The target is the HIT domain of the aprataxin-like protein from Schizosaccharomyces pombe.

Target sequence: LKVYIESPESYKNVIYYDDDVVLVRDMFPKSKMHLLLMTRDPHLTHVHPLEIMMKHRSLVEKLVSYVQGDLSGLIFDEARNCLSQQLTNEALCNYIKVGFHAGPSMNNLHLHIMTLDHVSPSL

Starting minibinder: SKDMWSWVFIIPKVKDKNGKPPEKYMFLIEIDKDGKIIVVVYHKGEVVEFTKDELVEYLKKENYDVEAFLKQFDQIVKFQKP

The two are predicted to dock like this:
């Protein structure tokens, strides 16, 4: 994941970047839409989810704010591309969940943005 | 368990009688395959461990939309099962 924060312009799987964050498609998706939102701060590696909340809650709030604000249109467009063009943004909110996966990681901190599509009929 | 997730929940309060959107609060909830839950309340930075039933009782006492929570919780548990 480090290559995405260093040179986001070089990768077609990157669907958004600015000075602070990169939004990228997961190479190994667990659902129809699976995105990773990551900070460009290279020093946040090997962070356990509980440590995230205790020590980096302002970063979590920032990332979630991106998902709910500036990136919401991009995320809804991507979800429609992965699920159905007929879904409204309101309907898509029912499928989209956001979280961190636990475990030791050599990677930089990243937020998962996923559709939980096995709880809904195929569209 | 090897597949533990900490999910972002945005849970509204129940009271919306005056036409204003209900206040919404962010929880980060760790859910493992054994049903253990950890709730972090960002306003005060606390980490509190609940069972599912304890969390539901807390949400009721604090006037949150428990139905909205349970719908999201059930979807996540199904997704996390092997």
């Amino acid at each position: 994941l480090k290559v995405y924060i260093e040179s986001p312009e070089s990768y077609k799987n990157v669907i958004y970047y600015d000075d602070d964050v990169v939004l990228v498609r997961d190479m190994f998706p667990k659902s129809k839409m699976h995105l990773l939102l990551m900070t460009r701060d290279p020093h946040l590696t090997h962070v356990h989810p509980l440590e995230i909340m205790m020590k980096h809650r302002s970063l979590v709030e920032k990332l979630v704010s991106y998902v709910q604000g500036d990136l919401s249109g991009l995320i809804f467009d991507e979800a429609r591309n992965c699920l159905s063009q007929q879904l409204t943004n309101e309907a898509l909110c029912n499928y989209i969940k956001v979280g961190f996966h636990a475990g030791p990681s050599m990677n930089n901190l990243h937020l998962h943005i996923m559709t939980l599509d096995h709880v809904s009929p195929s569209l | 368990s090897k597949d533990m997730w900490s999910w972002v929940f945005i849970i509204p309060k129940v009271k919306d009688k005056n036409g204003k959107p209900p206040e919404k609060y962010m929880f980060l909830i760790e859910i493992d395959k054994d049903g253990k839950i950890i709730v972090v309340v960002y306003h005060k930075g606390e980490v509190v461990e609940f069972t599912k039933d304890e969390l539901v009782e807390y949400l009721k006492k604090e006037n949150y939309d428990v139905e909205a929570f349970l719908k999201q919780f059930d979807q996540i548990v199904k997704f996390q099962k092997p």

All structures here are predicted, and every effect on binding comes from a computed assessment of the interface, not a measurement.

## Mutant 1: Phe9→Leu

Phe9→Leu yields a binder predicted to grip the target as firmly as its parent, the starting design. Neither side chain makes a lasting target contact from this spot in strand 1, which probably explains the indifference. Phe9 stays.

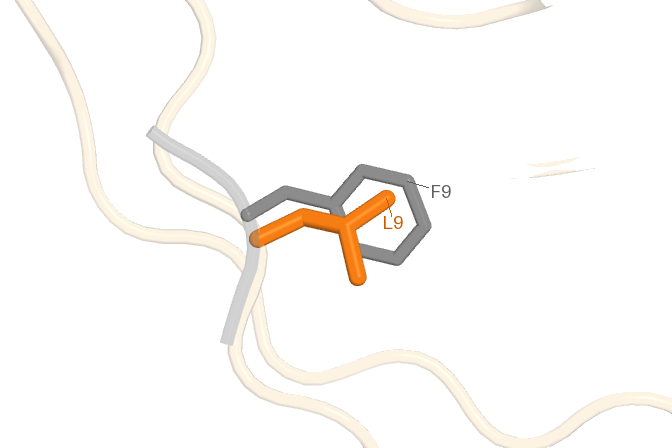
Phe9→Leu, with the old side chain gray and the new one orange; target residues, blue in the close-ups, are too distant to appear here. Here and below, any dashes link polar atoms that lie close in one sampled model; the text goes by what most predictions agree on, which may be fewer bonds.

## Mutant 2: Lys78→Leu

The binder bearing Lys78→Leu performs like the parent in the prediction. In helix 2, the lysine rests against target Val119 and hydrogen-bonds through its backbone to target His118. Leucine simply leans on His118, apparently an even trade, and is not kept.

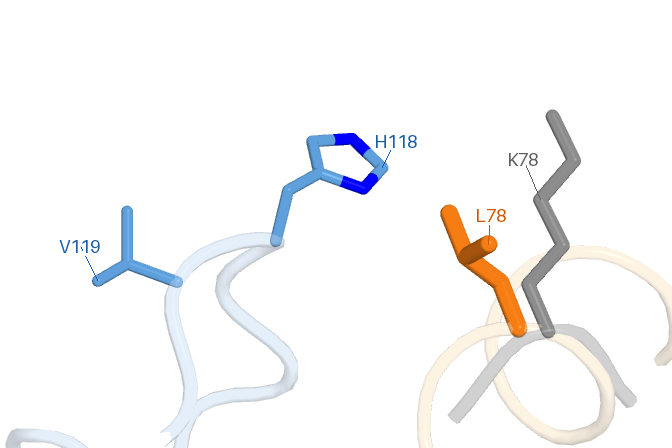
Lys78→Leu beside target His118 and Val119.

## Mutant 3: Met4→Leu/Val8→Phe/Lys71→Thr

Computed binding for Met4→Leu/Val8→Phe/Lys71→Thr is unaltered. Loop residue 4 keeps its backbone bond to target Ala102. In strand 1, Phe8 retains valine's contacts with target Val64 and Val98 and also reaches Val60 and Phe100. Residue 71, in helix 2, goes from grazing target Asn94 to lying against His118. The binder shifts and sheds contacts elsewhere, which may offset the ring's extra reach. The parent stands.

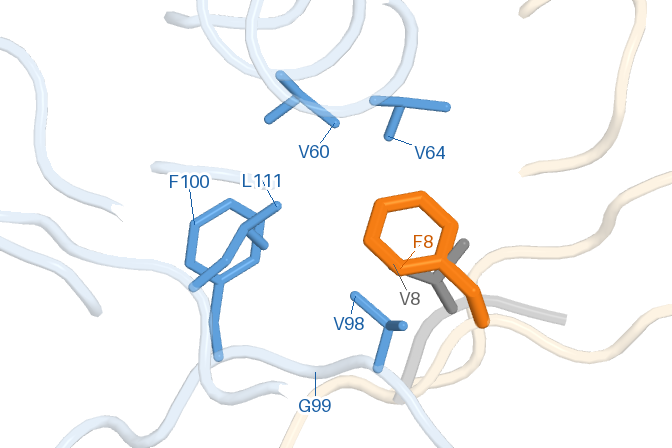
Val8→Phe among target Val60, Val64, Val98 and Phe100.

## Mutant 4: Val8→Pro

The Val8→Pro variant shows far poorer predicted binding and is dropped. Val8 pairs backbone to backbone with target Val98, whereas the mutant cannot be placed reliably at all. Proline lacks an amide hydrogen and fits strands badly, so disrupted pairing is the likely cause, consistent with valine and phenylalanine both preserving that bond.

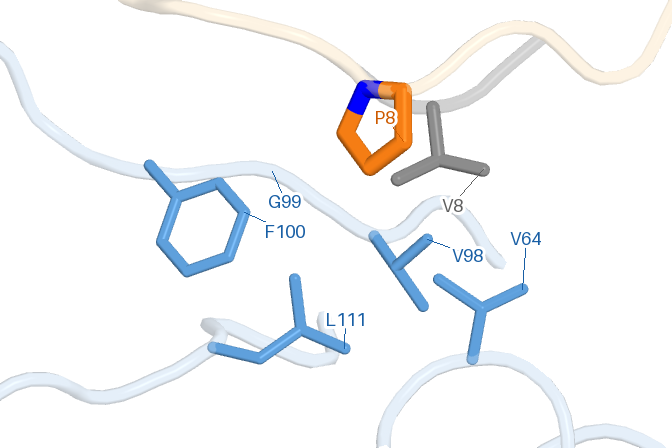
Val8→Pro with target Val64, Val98 and Phe100.

## Mutant 5: Trp5→Asp

Were the binder to take on Trp5→Asp, we would expect no change in binding. This strand 1 tryptophan spreads across target Lys30, Phe100, His101, His112 and Met114. Aspartate keeps only His101 and hydrogen-bonds to the backbone of target Ala102, which binder Met4 releases. The contacts don't readily explain why losing so much surface costs nothing. Trp5 stays.

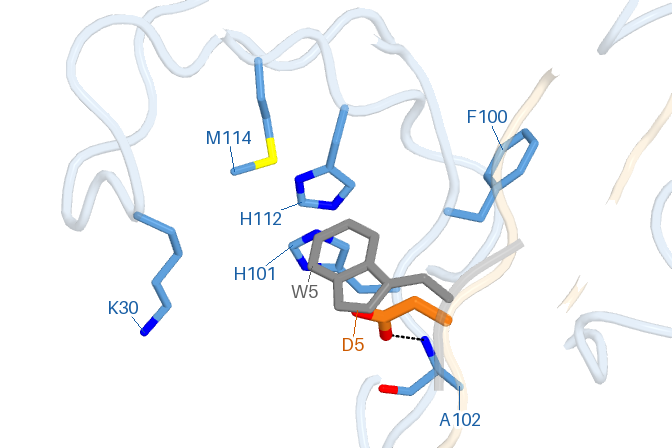
Trp5→Asp with target Lys30, Phe100, His101, Ala102, His112 and Met114.

## Mutant 6: Met4→Ile/Ile10→Thr/Phe79→Asn

Met4→Ile/Ile10→Thr/Phe79→Asn gives a modelled grip as firm as the parent's. Ile4 holds the backbone bond to target Ala102, and residue 10 still only brushes target Gln68. In helix 2, Asn79 loses the ring's contact with target Met114 but stays on Leu116 and bonds to the backbone of Asp117 and His118. Polar contacts may be standing in for hydrophobic ones. None of the swaps is kept.

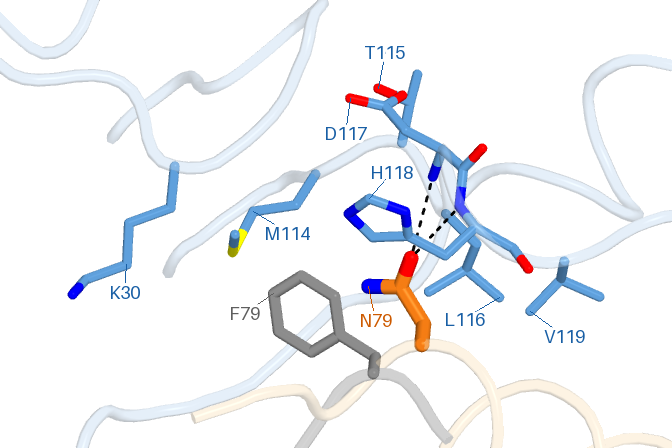
Phe79→Asn near target Met114, Leu116, Asp117 and His118.

## Mutant 7: Met4→Gln

The binder bearing Met4→Gln is predicted to match the parent, which stays in place. Both residues meet target Ala102 through the main chain, so the side chain probably matters little.

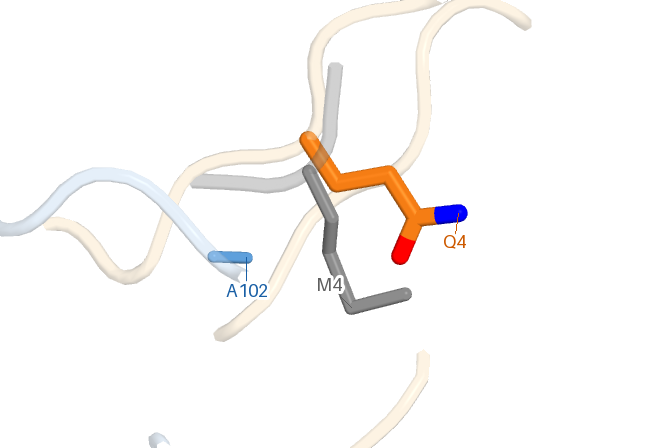
Met4→Gln next to target Ala102.

## Mutant 8: Gln75→Met

For Gln75→Met, the calculation gives slightly tighter binding. From helix 2, glutamine only skims target Asn94, Lys97, Leu116 and Val119, while methionine settles against Tyr95, Leu116 and Val119. A flexible nonpolar chain plausibly suits that greasy patch. This mutant becomes the parent.

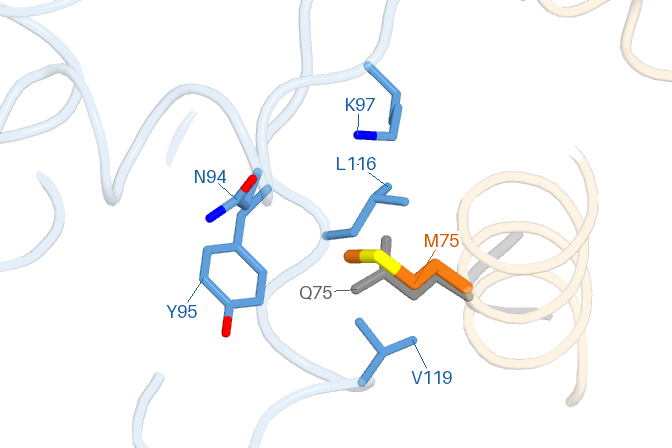
Gln75→Met with target Asn94, Tyr95, Lys97, Leu116 and Val119.

## Mutant 9: Ser6→Val

The Ser6→Val variant shows unchanged binding in the model. Valine preserves the strand 1 backbone bond to target Phe100 and adds contact with target Pro49 and Met53. Meanwhile binder Met75 comes off target Tyr95 and Val119, perhaps cancelling the gain. The parent stands.

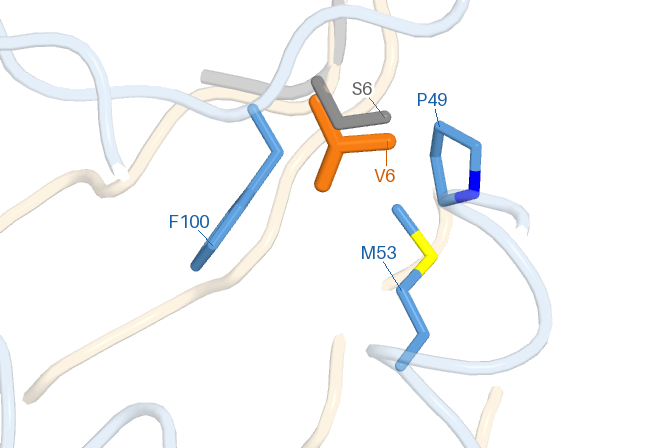
Ser6→Val with target Pro49, Met53 and Phe100.

## Mutant 10: Tyr42→Thr

With Tyr42→Thr, we would expect a slight improvement in binding. Either residue bonds to target Arg57 through the backbone of strand 3, so the local contacts offer no explanation. The effect may be indirect, as binder Val39 now touches target Leu50 and binder Met75 reaches target Asn94. Thr42 is carried forward.

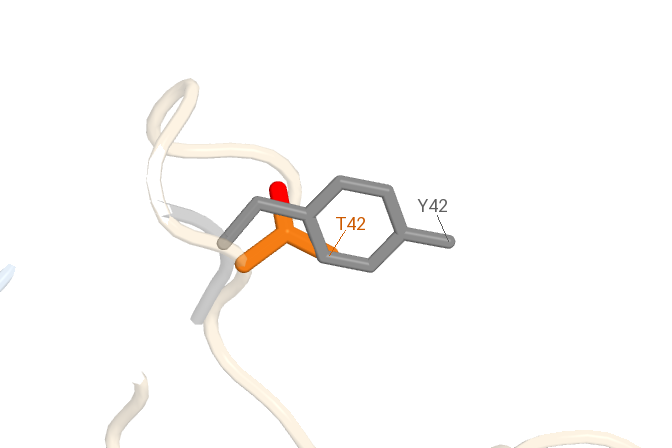
Tyr42→Thr, with no target residue near enough to draw.

## Mutant 11: His43→Pro/Pro82→Gln

His43→Pro/Pro82→Gln yields a binder predicted to hold on slightly more firmly. Both sites are in loops. His43 has a backbone bond to target Arg57, which Pro43 merely grazes. Terminal Gln82 brushes target Lys30 and His118, where proline has no stable contact. Binder Phe79 also gains contact with target Lys30, which may help, but neither swap can be credited alone. Both enter the parent.

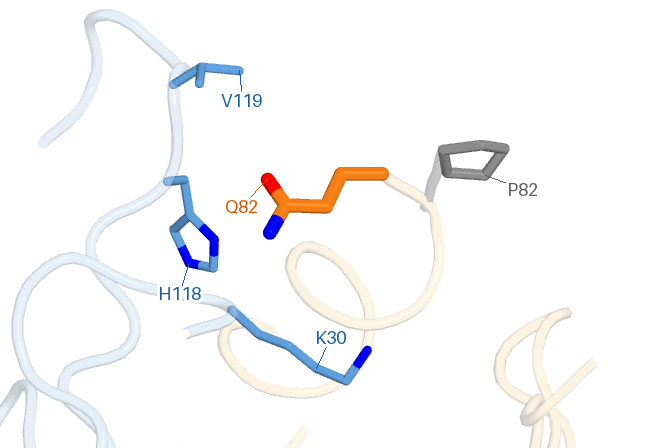
Pro82→Gln near target Lys30, His118 and Val119.

## Mutant 12: Ser6→Val/Val39→Lys/Met75→Gln

The binder bearing Ser6→Val/Val39→Lys/Met75→Gln slightly outperforms the parent in the prediction. Val6 again adds target Pro49 and Met53. In strand 3, Lys39 extends valine's contact with target Met53 to Leu50, presumably using its aliphatic stem. Residue 75 trades packing against target Asn94, Tyr95 and Leu116 for hydrogen bonds to Lys97 and the Asn94 backbone.

In earlier parents, Val6 alone is neutral and glutamine trails methionine at 75, so the gain could come from Lys39 or from the changed context. All three swaps go forward.

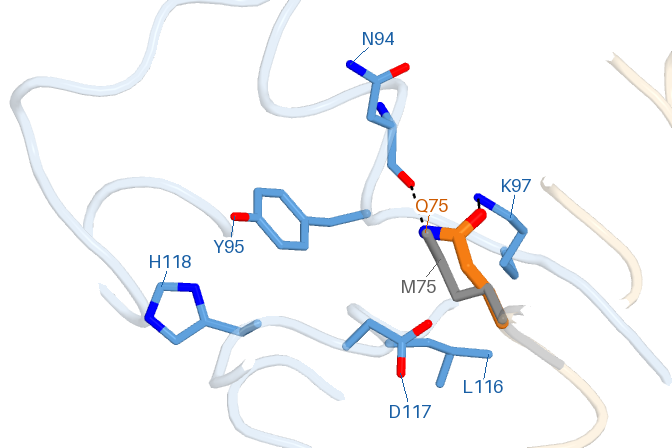
Met75→Gln with target Asn94, Tyr95, Lys97 and Leu116.

## Mutant 13: Met4→Asn/Met26→Ile/Lys39→Arg

Computed binding is unaltered by Met4→Asn/Met26→Ile/Lys39→Arg. Asn4 keeps the bond to target Ala102, and Arg39 covers target Leu50 and Met53 as lysine does. In strand 2, Ile26 retains a backbone bond to target Arg57 but packs against Val64 in place of Arg57, Val60 and Glu61. These look like equivalent exchanges, and none is adopted.

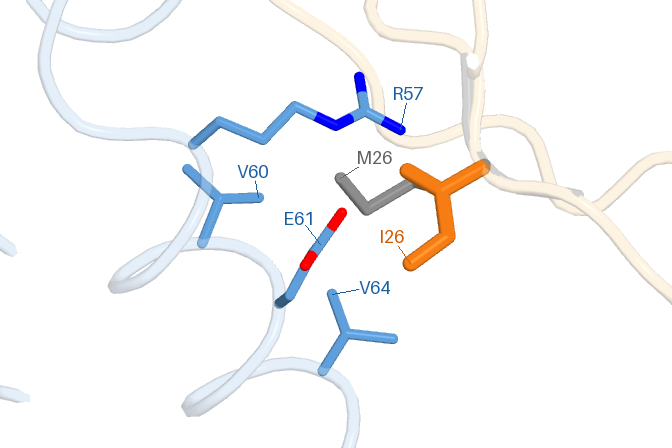
Met26→Ile facing target Arg57, Val60, Glu61 and Val64.

## Mutant 14: Met4→Asn

The Met4→Asn variant shows unchanged predicted binding. The backbone bond to target Ala102 persists, as with leucine, isoleucine and glutamine, again suggesting a main-chain role. Met4 stays.

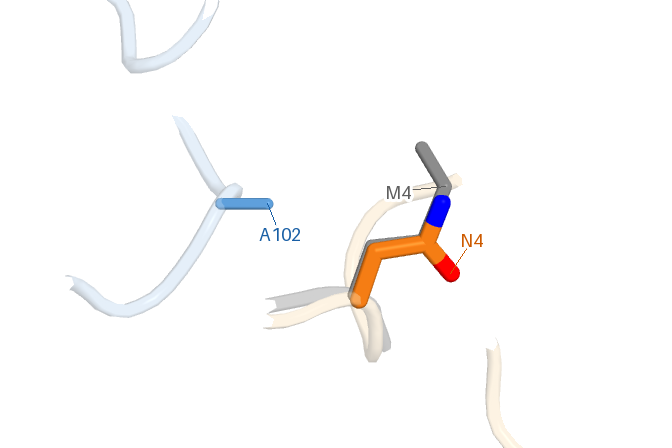
Met4→Asn next to target Ala102.

## Mutant 15: Met26→Ile

Were the binder to take on Met26→Ile alone, no change in binding would be expected. Isoleucine stays on target Arg57 and exchanges Val60 and Glu61 for Val64, which binder Val8 stops touching. This target helix seems to accept either nonpolar side chain, and Met26 is retained.

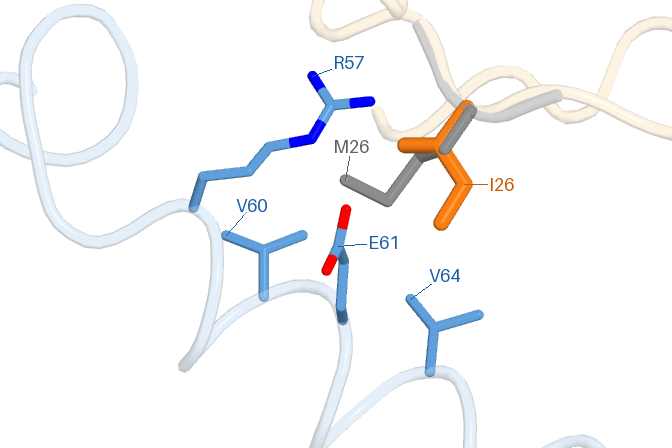
Met26→Ile as a single swap, with target Arg57, Val60, Glu61 and Val64.

## Mutant 16: Trp7→Tyr/Lys39→Tyr/Gln75→Tyr

Trp7→Tyr/Lys39→Tyr/Gln75→Tyr yields a binder modelled to grip far less firmly. In strand 1, Trp7 spans target Lys97, Val98, Met114 and Leu116, but tyrosine reaches only Lys97. Tyr39 still covers target Leu50 and Met53. Tyr75 gives up the bonds to target Asn94 and Lys97, bonding to Tyr95 and resting on it and Val119.

Binder Trp5 also loses target Met114. Poorer coverage of that hydrophobic surface is a plausible cause, though no swap is isolated. The set is dropped.

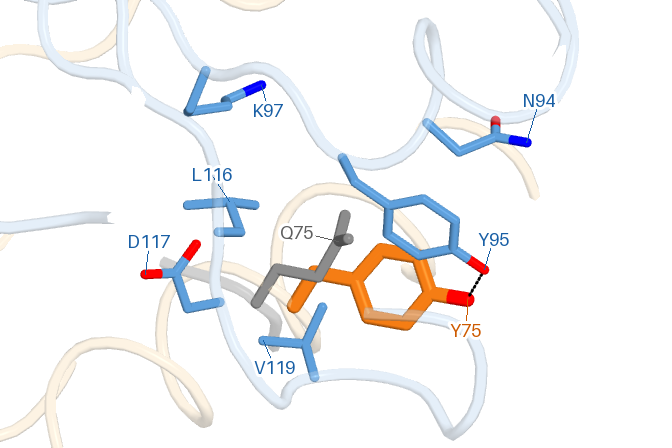
Gln75→Tyr with target Asn94, Tyr95, Lys97 and Val119.

## Mutant 17: Ile10→Lys

The binder bearing Ile10→Lys is predicted to perform like the parent. Where isoleucine hardly reaches target Gln68 from strand 1, lysine hydrogen-bonds to it. Such a peripheral bond probably gains little over bonding to water, and Ile10 stays.

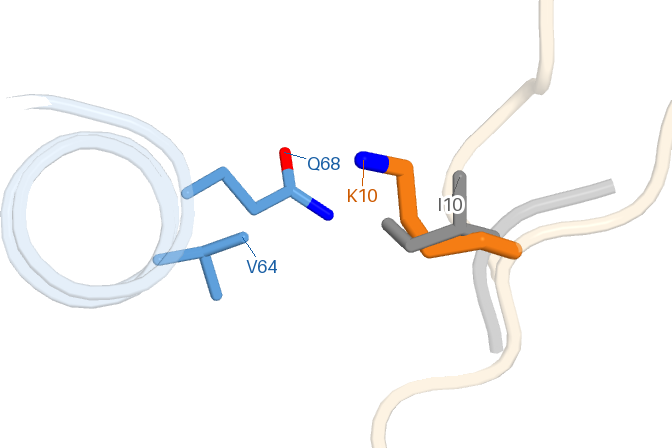
Ile10→Lys near target Val64 and Gln68.

## The best design and what the target wants

The best design is mutant 12, which differs from the start by Ser6→Val/Val39→Lys/Tyr42→Thr/His43→Pro/Pro82→Gln. Its slight gains add up to far better predicted binding, with a confidently modelled interface.

Final sequence: SKDMWVWVFIIPKVKDKNGKPPEKYMFLIEIDKDGKIIKVVTPKGEVVEFTKDELVEYLKKENYDVEAFLKQFDQIVKFQKQ

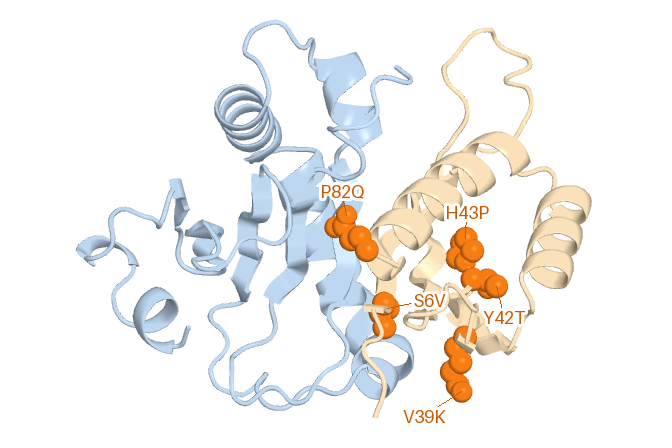
The final complex, with the target pale blue, the binder pale orange and side chains that differ from the start as orange spheres.

The predictions favor a binder that pairs with the target's strand, with the backbones of binder residues 4, 6 and 8 bonded to target Ala102, Phe100 and Val98 respectively. Position 4 accepts varied side chains, valine serves at 6 and 8, and tryptophan at 7 reaches target Met114 and Leu116. Binder Trp5 and Phe79 cover neighboring surface but appear replaceable by polar residues that bond to the target backbone.

Against the target's helices, the favored binder has a nonpolar residue at 26, a long-stemmed lysine or arginine at 39 over target Leu50 and Met53, and backbone bonds to target Arg57. Threonine is slightly preferred to tyrosine at binder position 42, and Pro43 with Gln82 helps slightly as a pair. Binder position 75 can use methionine for packing or glutamine for hydrogen bonds, depending on context. The predictions argue against proline at 8, and against placing tyrosines at 7, 39 and 75 together.